# A helical minibinder for a YraN family protein

The site on this YraN family protein from Acetobacter poses a mixed chemical problem. Nonpolar side chains lie between charged ones, and beside them run a strand with available backbone groups and an acidic loop. A binder has to cover the greasy surface while giving nearby polar groups suitable partners.

Target sequence: MQRTSHLASRSERGRIAWQSGVNAESVAEQALLSHGWTILLRRARTPAGEIDLVALKDGRLSFIEVKKRQTHTLAVQSISERQRIRIMNGAELLLASHPQWDYDSVAFDVIVVDASNTARRIRDVFWQS

Starting binder, 85 residues: MEEDEEDEEAKREFALSRLKFVFEHNVLRPILKALKSKLSPEQLKELKIEMREAFAELVAENGGDGGISEEELYEAMQEVVKEFL

The two are predicted to dock like this:
Amino acid sequence: MQRTSHLASRSERGRIAWQSGVNAESVAEQALLSHGWTILLRRARTPAGEIDLVALKDGRLSFIEVKKRQTHTLAVQSISERQRIRIMNGAELLLASHPQWDYDSVAFDVIVVDASNTARRIRDVFWQS
Amino acid sequence: MEEDEEDEEAKREFALSRLKFVFEHNVLRPILKALKSKLSPEQLKELKIEMREAFAELVAENGGDGGISEEELYEAMQEVVKEFL
């Protein structure tokens, strides 16, 4: 109910979303910010590949893959073991190059943005085989 | 040898790499960080070595395939810390 701004009318929001092609990474970032996360990096390039978002909250440092899907239920099935290895290797490189990051644990999460531009974070999908 | 056997080996190697990642970043680092105010830098260095040795032994005892859960790993390492203190 409270997912959208109360400052815009329904027809204006629909027209804006249709025309702008709002990207999933922006939606995911705003969802993280609204839940108290700090965004450390966006589209972080490493020799092992690109990581969509790196975020920190309460000592939990999350490496995040953003997926746009019709529904949230299919996102976990789209992460291959090859992709998991690349993301883990990229995370190691980023952790090594950012020793100033003060974290207590590392997580690998997926944020799925559906057709309504609603974001849901799926925790620890990286460790599901 | 078939591709299915190579796929299973790749899965086991990933599981071990995952376990090593979890050990270093989610077990070892937070334990050492929590003990920074209680132990000298030399004691922290010694504990790090003992925990890494214990981790290597734990992996070897379990066939090296990473069948150890994160919770089991944390509990095992807490026993190493208890013996150290």

All structures and outcomes here are computed, and none comes from an assay. Each round edits the current lead, the best design so far, which at first is the starting binder.

## The middle of helix 1

In round 1, F21I with R29W appears, in the prediction, to compromise binding severely. The binder's Phe21 normally fills a patch formed by target Met88, Ala91, Glu92, Leu95, Val106 and Phe108, while its Arg29 hydrogen-bonds to the backbone of target Trp101 and Tyr103. The variant cannot be placed reliably. Isoleucine may underfill the patch, or tryptophan may disturb the loop contacts. Both edits are dropped.

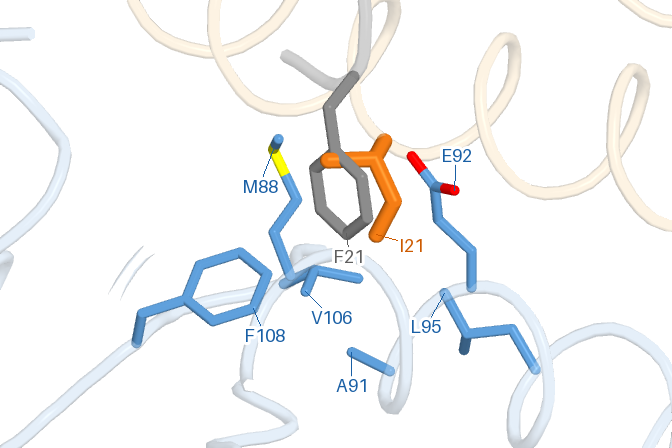
F21I beside target Met88, Leu95 and Phe108; close-ups show old side chains in gray, new ones in orange and target residues in blue. The close-ups each come from a single predicted structure, whose polar contacts are dashed; the discussion ignores those that don't recur across predictions.

Round 2's variant, F14N with R29K, is predicted to bind about as strongly as the current lead, which stays. The binder's Phe14 touches target Arg84, Ile85, Met88 and Phe126, whereas asparagine reaches only Ile85. Lys29 still rests on target Tyr103 but lacks the backbone hydrogen bonds, and binder Lys11 leaves target Glu81. The contacts do not explain why these losses cost so little.

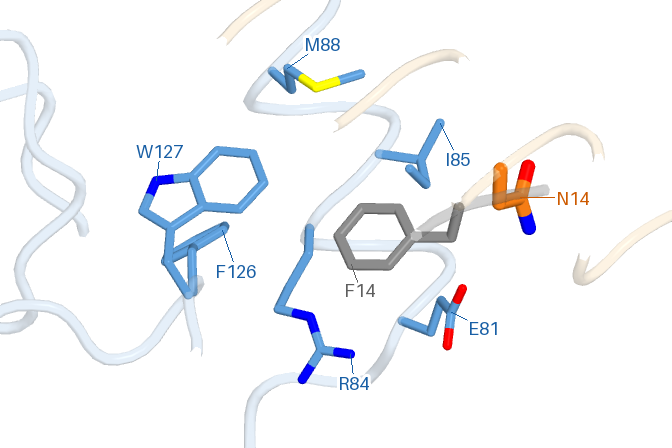
F14N beside target Arg84, Ile85, Met88 and Phe126.

For F21W with N26F in round 3, the model gives greatly impaired binding and no dependable placement, so neither is kept. Tryptophan may be too large for Phe21's patch. The binder's Asn26 lies against target Ser105 and Val106 and hydrogen-bonds to the Val106 backbone, a bond a phenylalanine side chain cannot make.

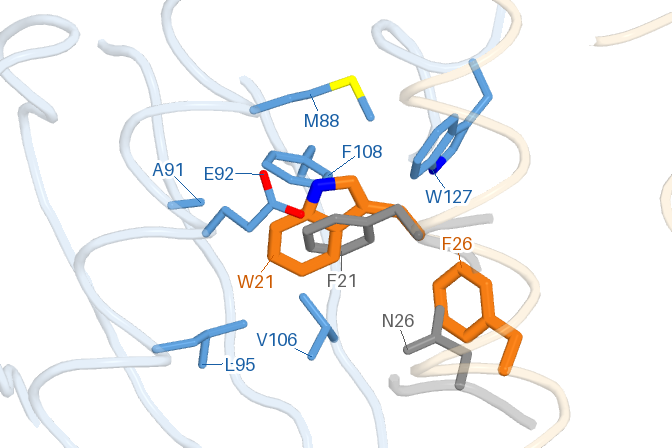
F21W and N26F near target Met88, Leu95, Val106 and Trp127.

Carrying F14D and N26Y in round 4, the binder is expected to attach far less firmly. Its position is again uncertain, and the pair is discarded. Aspartate puts a negative charge near target Glu81, while tyrosine may crowd the strand that binder Asn26 fits against.

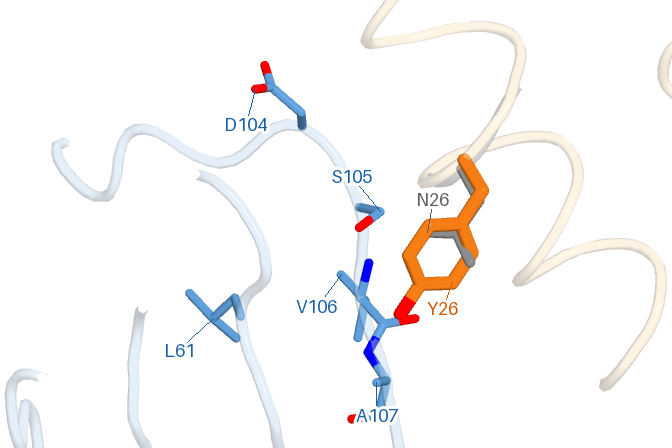
N26Y, laid onto the earlier design's pose, near target Asp104, Ser105 and Val106.

In round 5, the predicted grip of the R18L, H25K and N26T variant loosens sharply, with no trustworthy arrangement, and the current lead stands. The edits remove the binder's Arg18 from target Trp127, its His25 from hydrogen bonds with target Glu92 and Tyr103, and its Asn26 from the strand. Every replacement of Asn26 accompanies a large loss, though never as the sole edit.

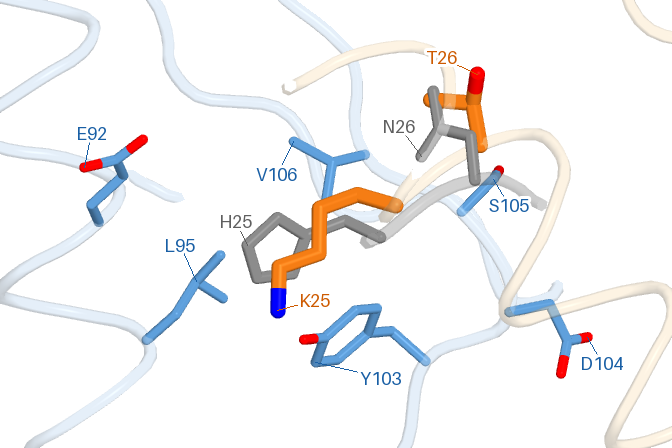
H25K and N26T near target Glu92, Tyr103 and Val106.

## The flanks of the contact face

Round 6 brings A10V and F14Y, which are predicted to make the binder hold the target better. Val10 reaches target Glu81 and Arg82, where alanine has no consistent partner. Tyr14 keeps a ring against target Arg84, Ile85 and Met88, adds Glu81, and hydrogen-bonds to the Phe126 backbone. Tyrosine plausibly suits a spot that is part greasy and part polar. Both edits enter the current lead.

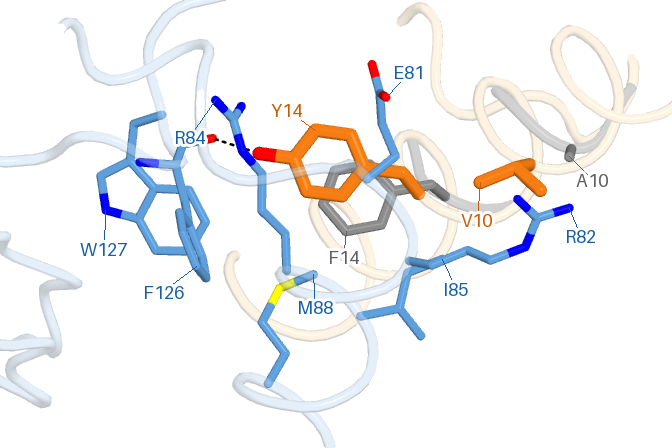
F14Y and A10V beside target Glu81, Arg82, Ile85 and Phe126.

In round 7, K11R with E70Q appears to boost modelled binding, and both are adopted. The binder's Arg11 lies against target Glu81, as lysine did, and its Gln70, on helix 3, grazes target Trp127. Arginine's broad charged group may suit the glutamate better, but the contacts change too little to settle the cause.

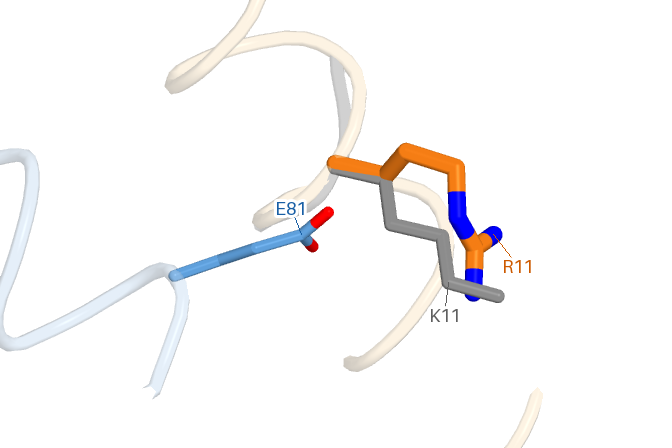
K11R beside target Glu81.

The V22F and R29H variant of round 8 is computed to bind more strongly and becomes the current lead. Phe22 offers target Trp127 a larger, aromatic surface than valine does. His29 retains the contact and backbone hydrogen bond with target Tyr103 while giving up the bond to Trp101. Binder Arg18 also gains a hydrogen bond to the target's Gln128 backbone.

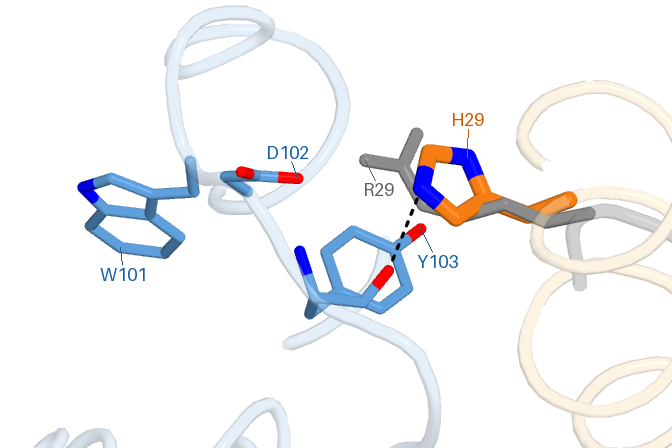
R29H near target Trp101, Asp102 and Tyr103.

For M1N with V59I in round 9, the model gives essentially unaltered binding, and neither is retained. These positions, at the binder's N-terminus and in helix 2, have no lasting contact with the target before or after.

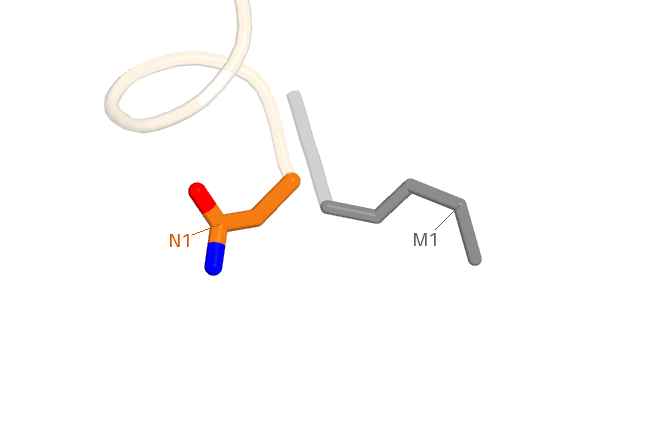
M1N, with no target residue close enough to draw.

## Charged and aromatic contacts along helix 1

Carrying F22Q and K33V in round 10, the binder is predicted to attach much less firmly, so both are rejected. Gln22 still touches target Trp127, but valine erases Lys33's salt bridges with target Asp102 and Asp104. Binder Glu24 also comes close to target Glu92, a potentially repulsive pairing.

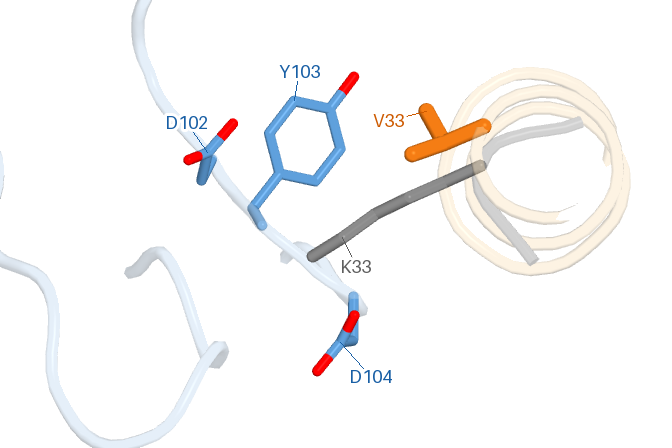
K33V near target Asp102, Tyr103 and Asp104.

In round 11, the modelled grip of the Y14E and Q70E variant loosens, and it is set aside. In the current lead, Tyr14 hydrogen-bonds to target Arg84 as well as the Phe126 backbone; glutamate loses both bonds and touches only Ile85. Binder Val10 and Glu13 also lose their contacts, while Glu70 skims target Trp127 and Gln128. A new salt bridge from binder Arg18 to target Glu81 evidently does not compensate. As with aspartate, negative charge at position 14 may sit poorly near Glu81.

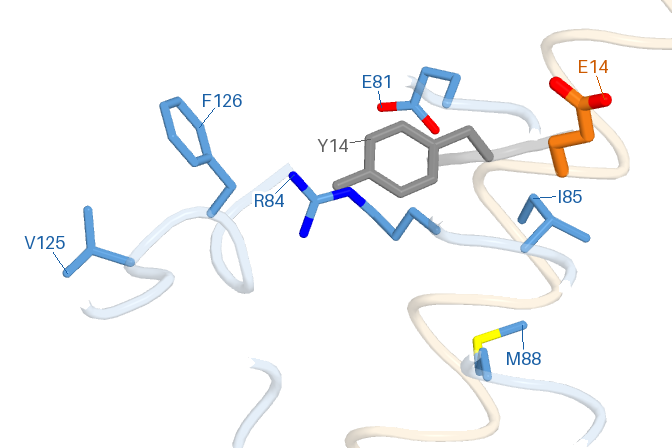
Y14E near target Glu81, Arg84, Ile85 and Phe126.

Round 12's R18H and Q70L are expected to make the binder hold the target worse, and are not kept. His18 still touches target Met88 and Trp127 but lacks arginine's hydrogen bond to the Gln128 backbone. Leu70 settles against target Gln128. Binder Phe21 and Phe22 both lose Trp127, and Phe21 loses target Glu92, suggesting that the disturbance spreads along the helix.

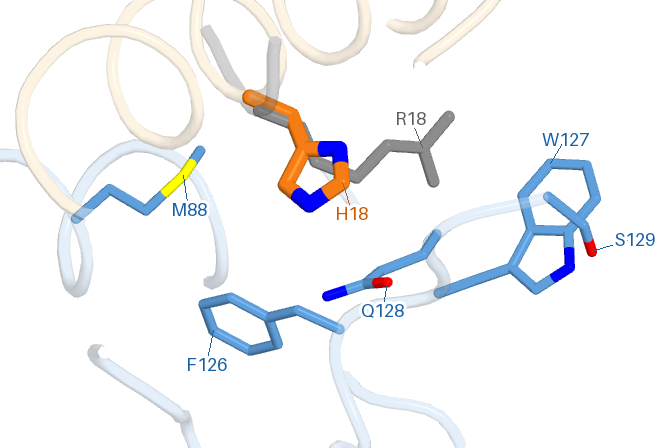
R18H beside target Met88, Trp127 and Gln128.

In round 13, E13D with R18A appears to compromise predicted binding, leaving the current lead in place. Both edits shorten a side chain: Asp13 only brushes target Ile85, and Ala18 keeps target Met88 but loses Trp127 and Gln128. Binder Tyr14 also loses its bond to target Arg84. Reach seems to matter here.

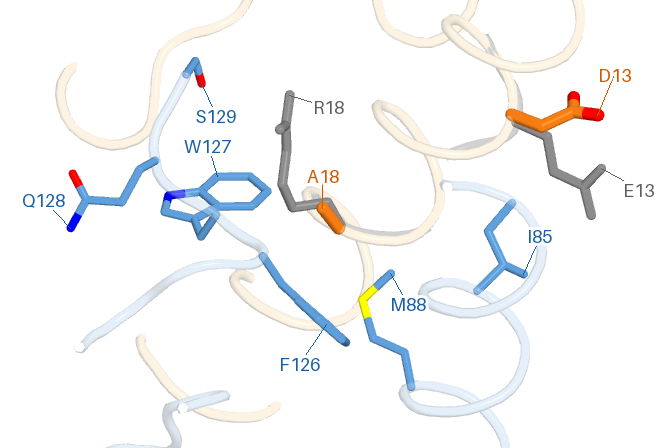
R18A and E13D near target Ile85, Met88 and Trp127.

The F22M and K33I variant of round 14 is predicted to bind far less strongly and is discarded. Met22 maintains contact with target Trp127, while Ile33 leaves target Asp102 and Asp104 without their salt bridges. The echo of round 10 points to the lost positive charge, although both rounds also remove the binder's Phe22.

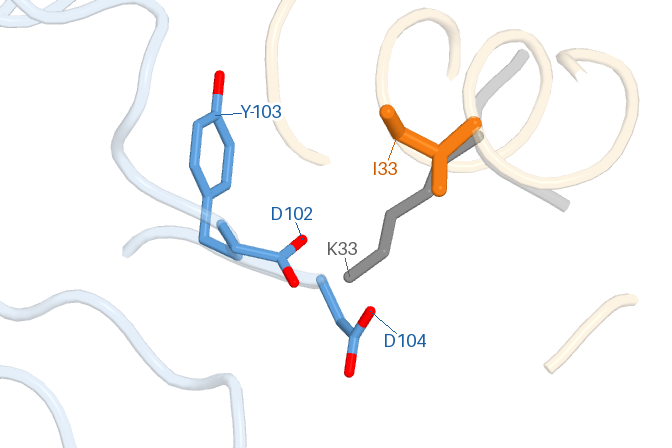
K33I near target Asp102, Tyr103 and Asp104.

For Y14F with F22I in round 15, the model gives impaired binding, so the current lead is unchanged. Phe14 covers much the same surface as tyrosine but cannot hydrogen-bond to target Arg84 or Phe126. Ile22 still meets target Trp127, and binder Arg18 loses its bond to target Gln128. With Lys33 intact, losing Phe22 accompanies a milder drop, further implicating that lysine in rounds 10 and 14.

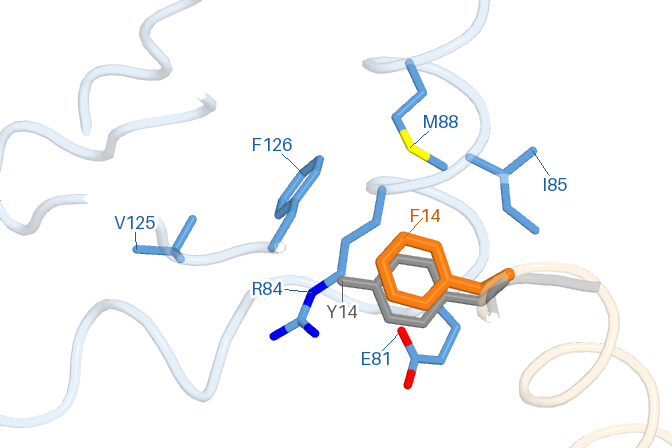
Y14F beside target Arg84, Ile85, Met88 and Phe126.

## The rim and the binder's outer surface

Carrying M1N, A15L and S17T in round 16, the binder is expected to attach more firmly, and all three join the current lead. Ser17 only skims target Ile85 and Met88, whereas threonine, with its extra methyl group, sits against Met88. Asn1 and Leu15 make no regular target contact, though leucine could act through the binder's fold. Binder Arg18 gains target Phe126 and loses its Gln128 bond, and binder Phe21 loses target Trp127, so neither lost contact seems essential. Thr17 is a plausible contributor, but is not tested alone.

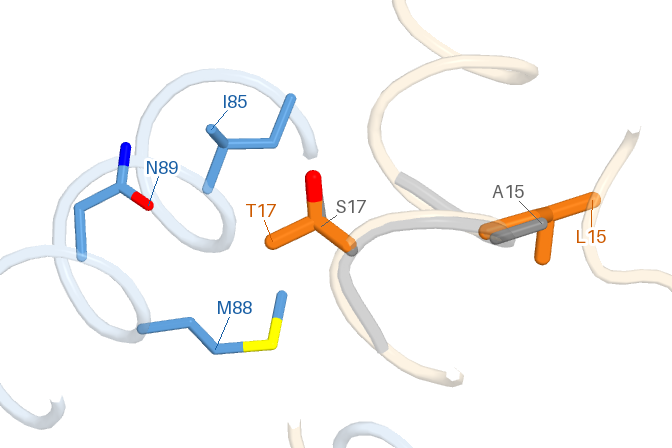
S17T and A15L, with target Ile85, Met88 and Asn89.

In round 17, the computed grip of the D4S and I68V variant neither tightens nor loosens appreciably, and the edits are left out. Neither position, early in the binder's helix 1 or in a loop, engages the target with either side chain.

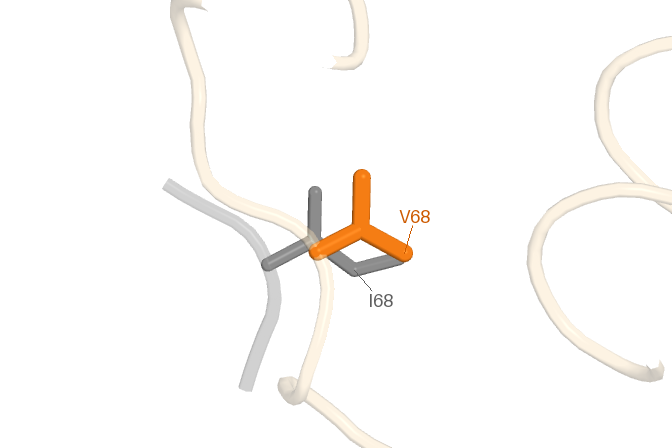
I68V, with no target residue close enough to draw.

Round 18's Q43K and M77A are predicted to make the binder hold the target much as before, and are not adopted. These positions in its helices 2 and 3 remain out of steady reach of the target.

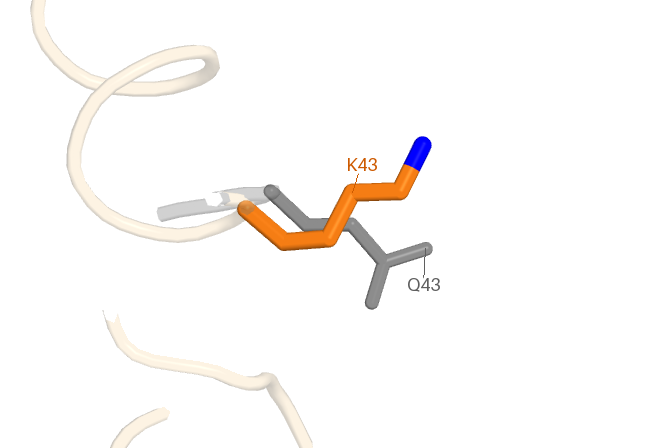
Q43K, with no target residue close enough to draw.

## The interface as a whole

The best design comes from round 16 and carries M1N, A10V, K11R, F14Y, A15L, S17T, V22F, R29H and E70Q. It is predicted to bind far better than the starting binder, with a confidently modelled interface.

Final sequence: NEEDEEDEEVRREYLLTRLKFFFEHNVLHPILKALKSKLSPEQLKELKIEMREAFAELVAENGGDGGISQEELYEAMQEVVKEFL

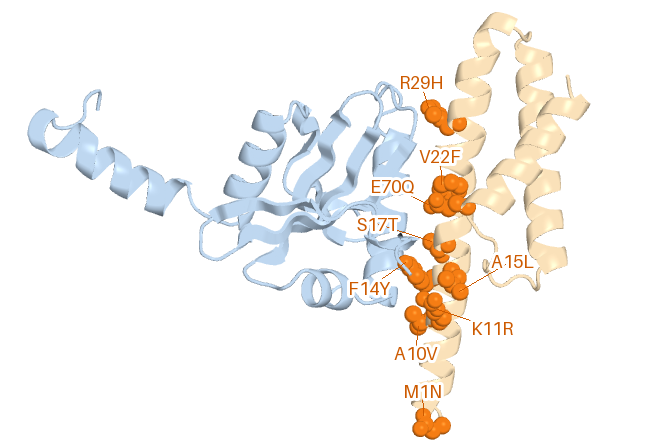
The whole final complex, with the target pale blue, the binder pale orange and side chains that differ from the start as orange spheres.

The predictions favor one long helix with side chains matched to each stretch of the site, although grouped edits make individual assignments tentative. At its center, binder Phe21 fills the patch around target Met88, Leu95 and Phe108, with Thr17 against Met88 and Phe22 against Trp127. Binder Tyr14 combines a ring with hydrogen bonding, and the long Arg18 spans target Met88, Phe126 and Trp127, now bonding to the Phe126 backbone. Binder His25, Asn26 and His29 supply hydrogen bonds to target Glu92, Val106 and Tyr103.

Complementary charges hold the ends. Binder Glu6 and Arg11 form salt bridges with target Arg82 and Glu81, with binder Val10 alongside, and binder Lys33 pairs with target Asp102 and Asp104. The predictions argue against resizing the binder's Phe21, replacing Asn26, shortening Arg18, placing an acid at position 14, or trading Lys33 for a nonpolar side chain.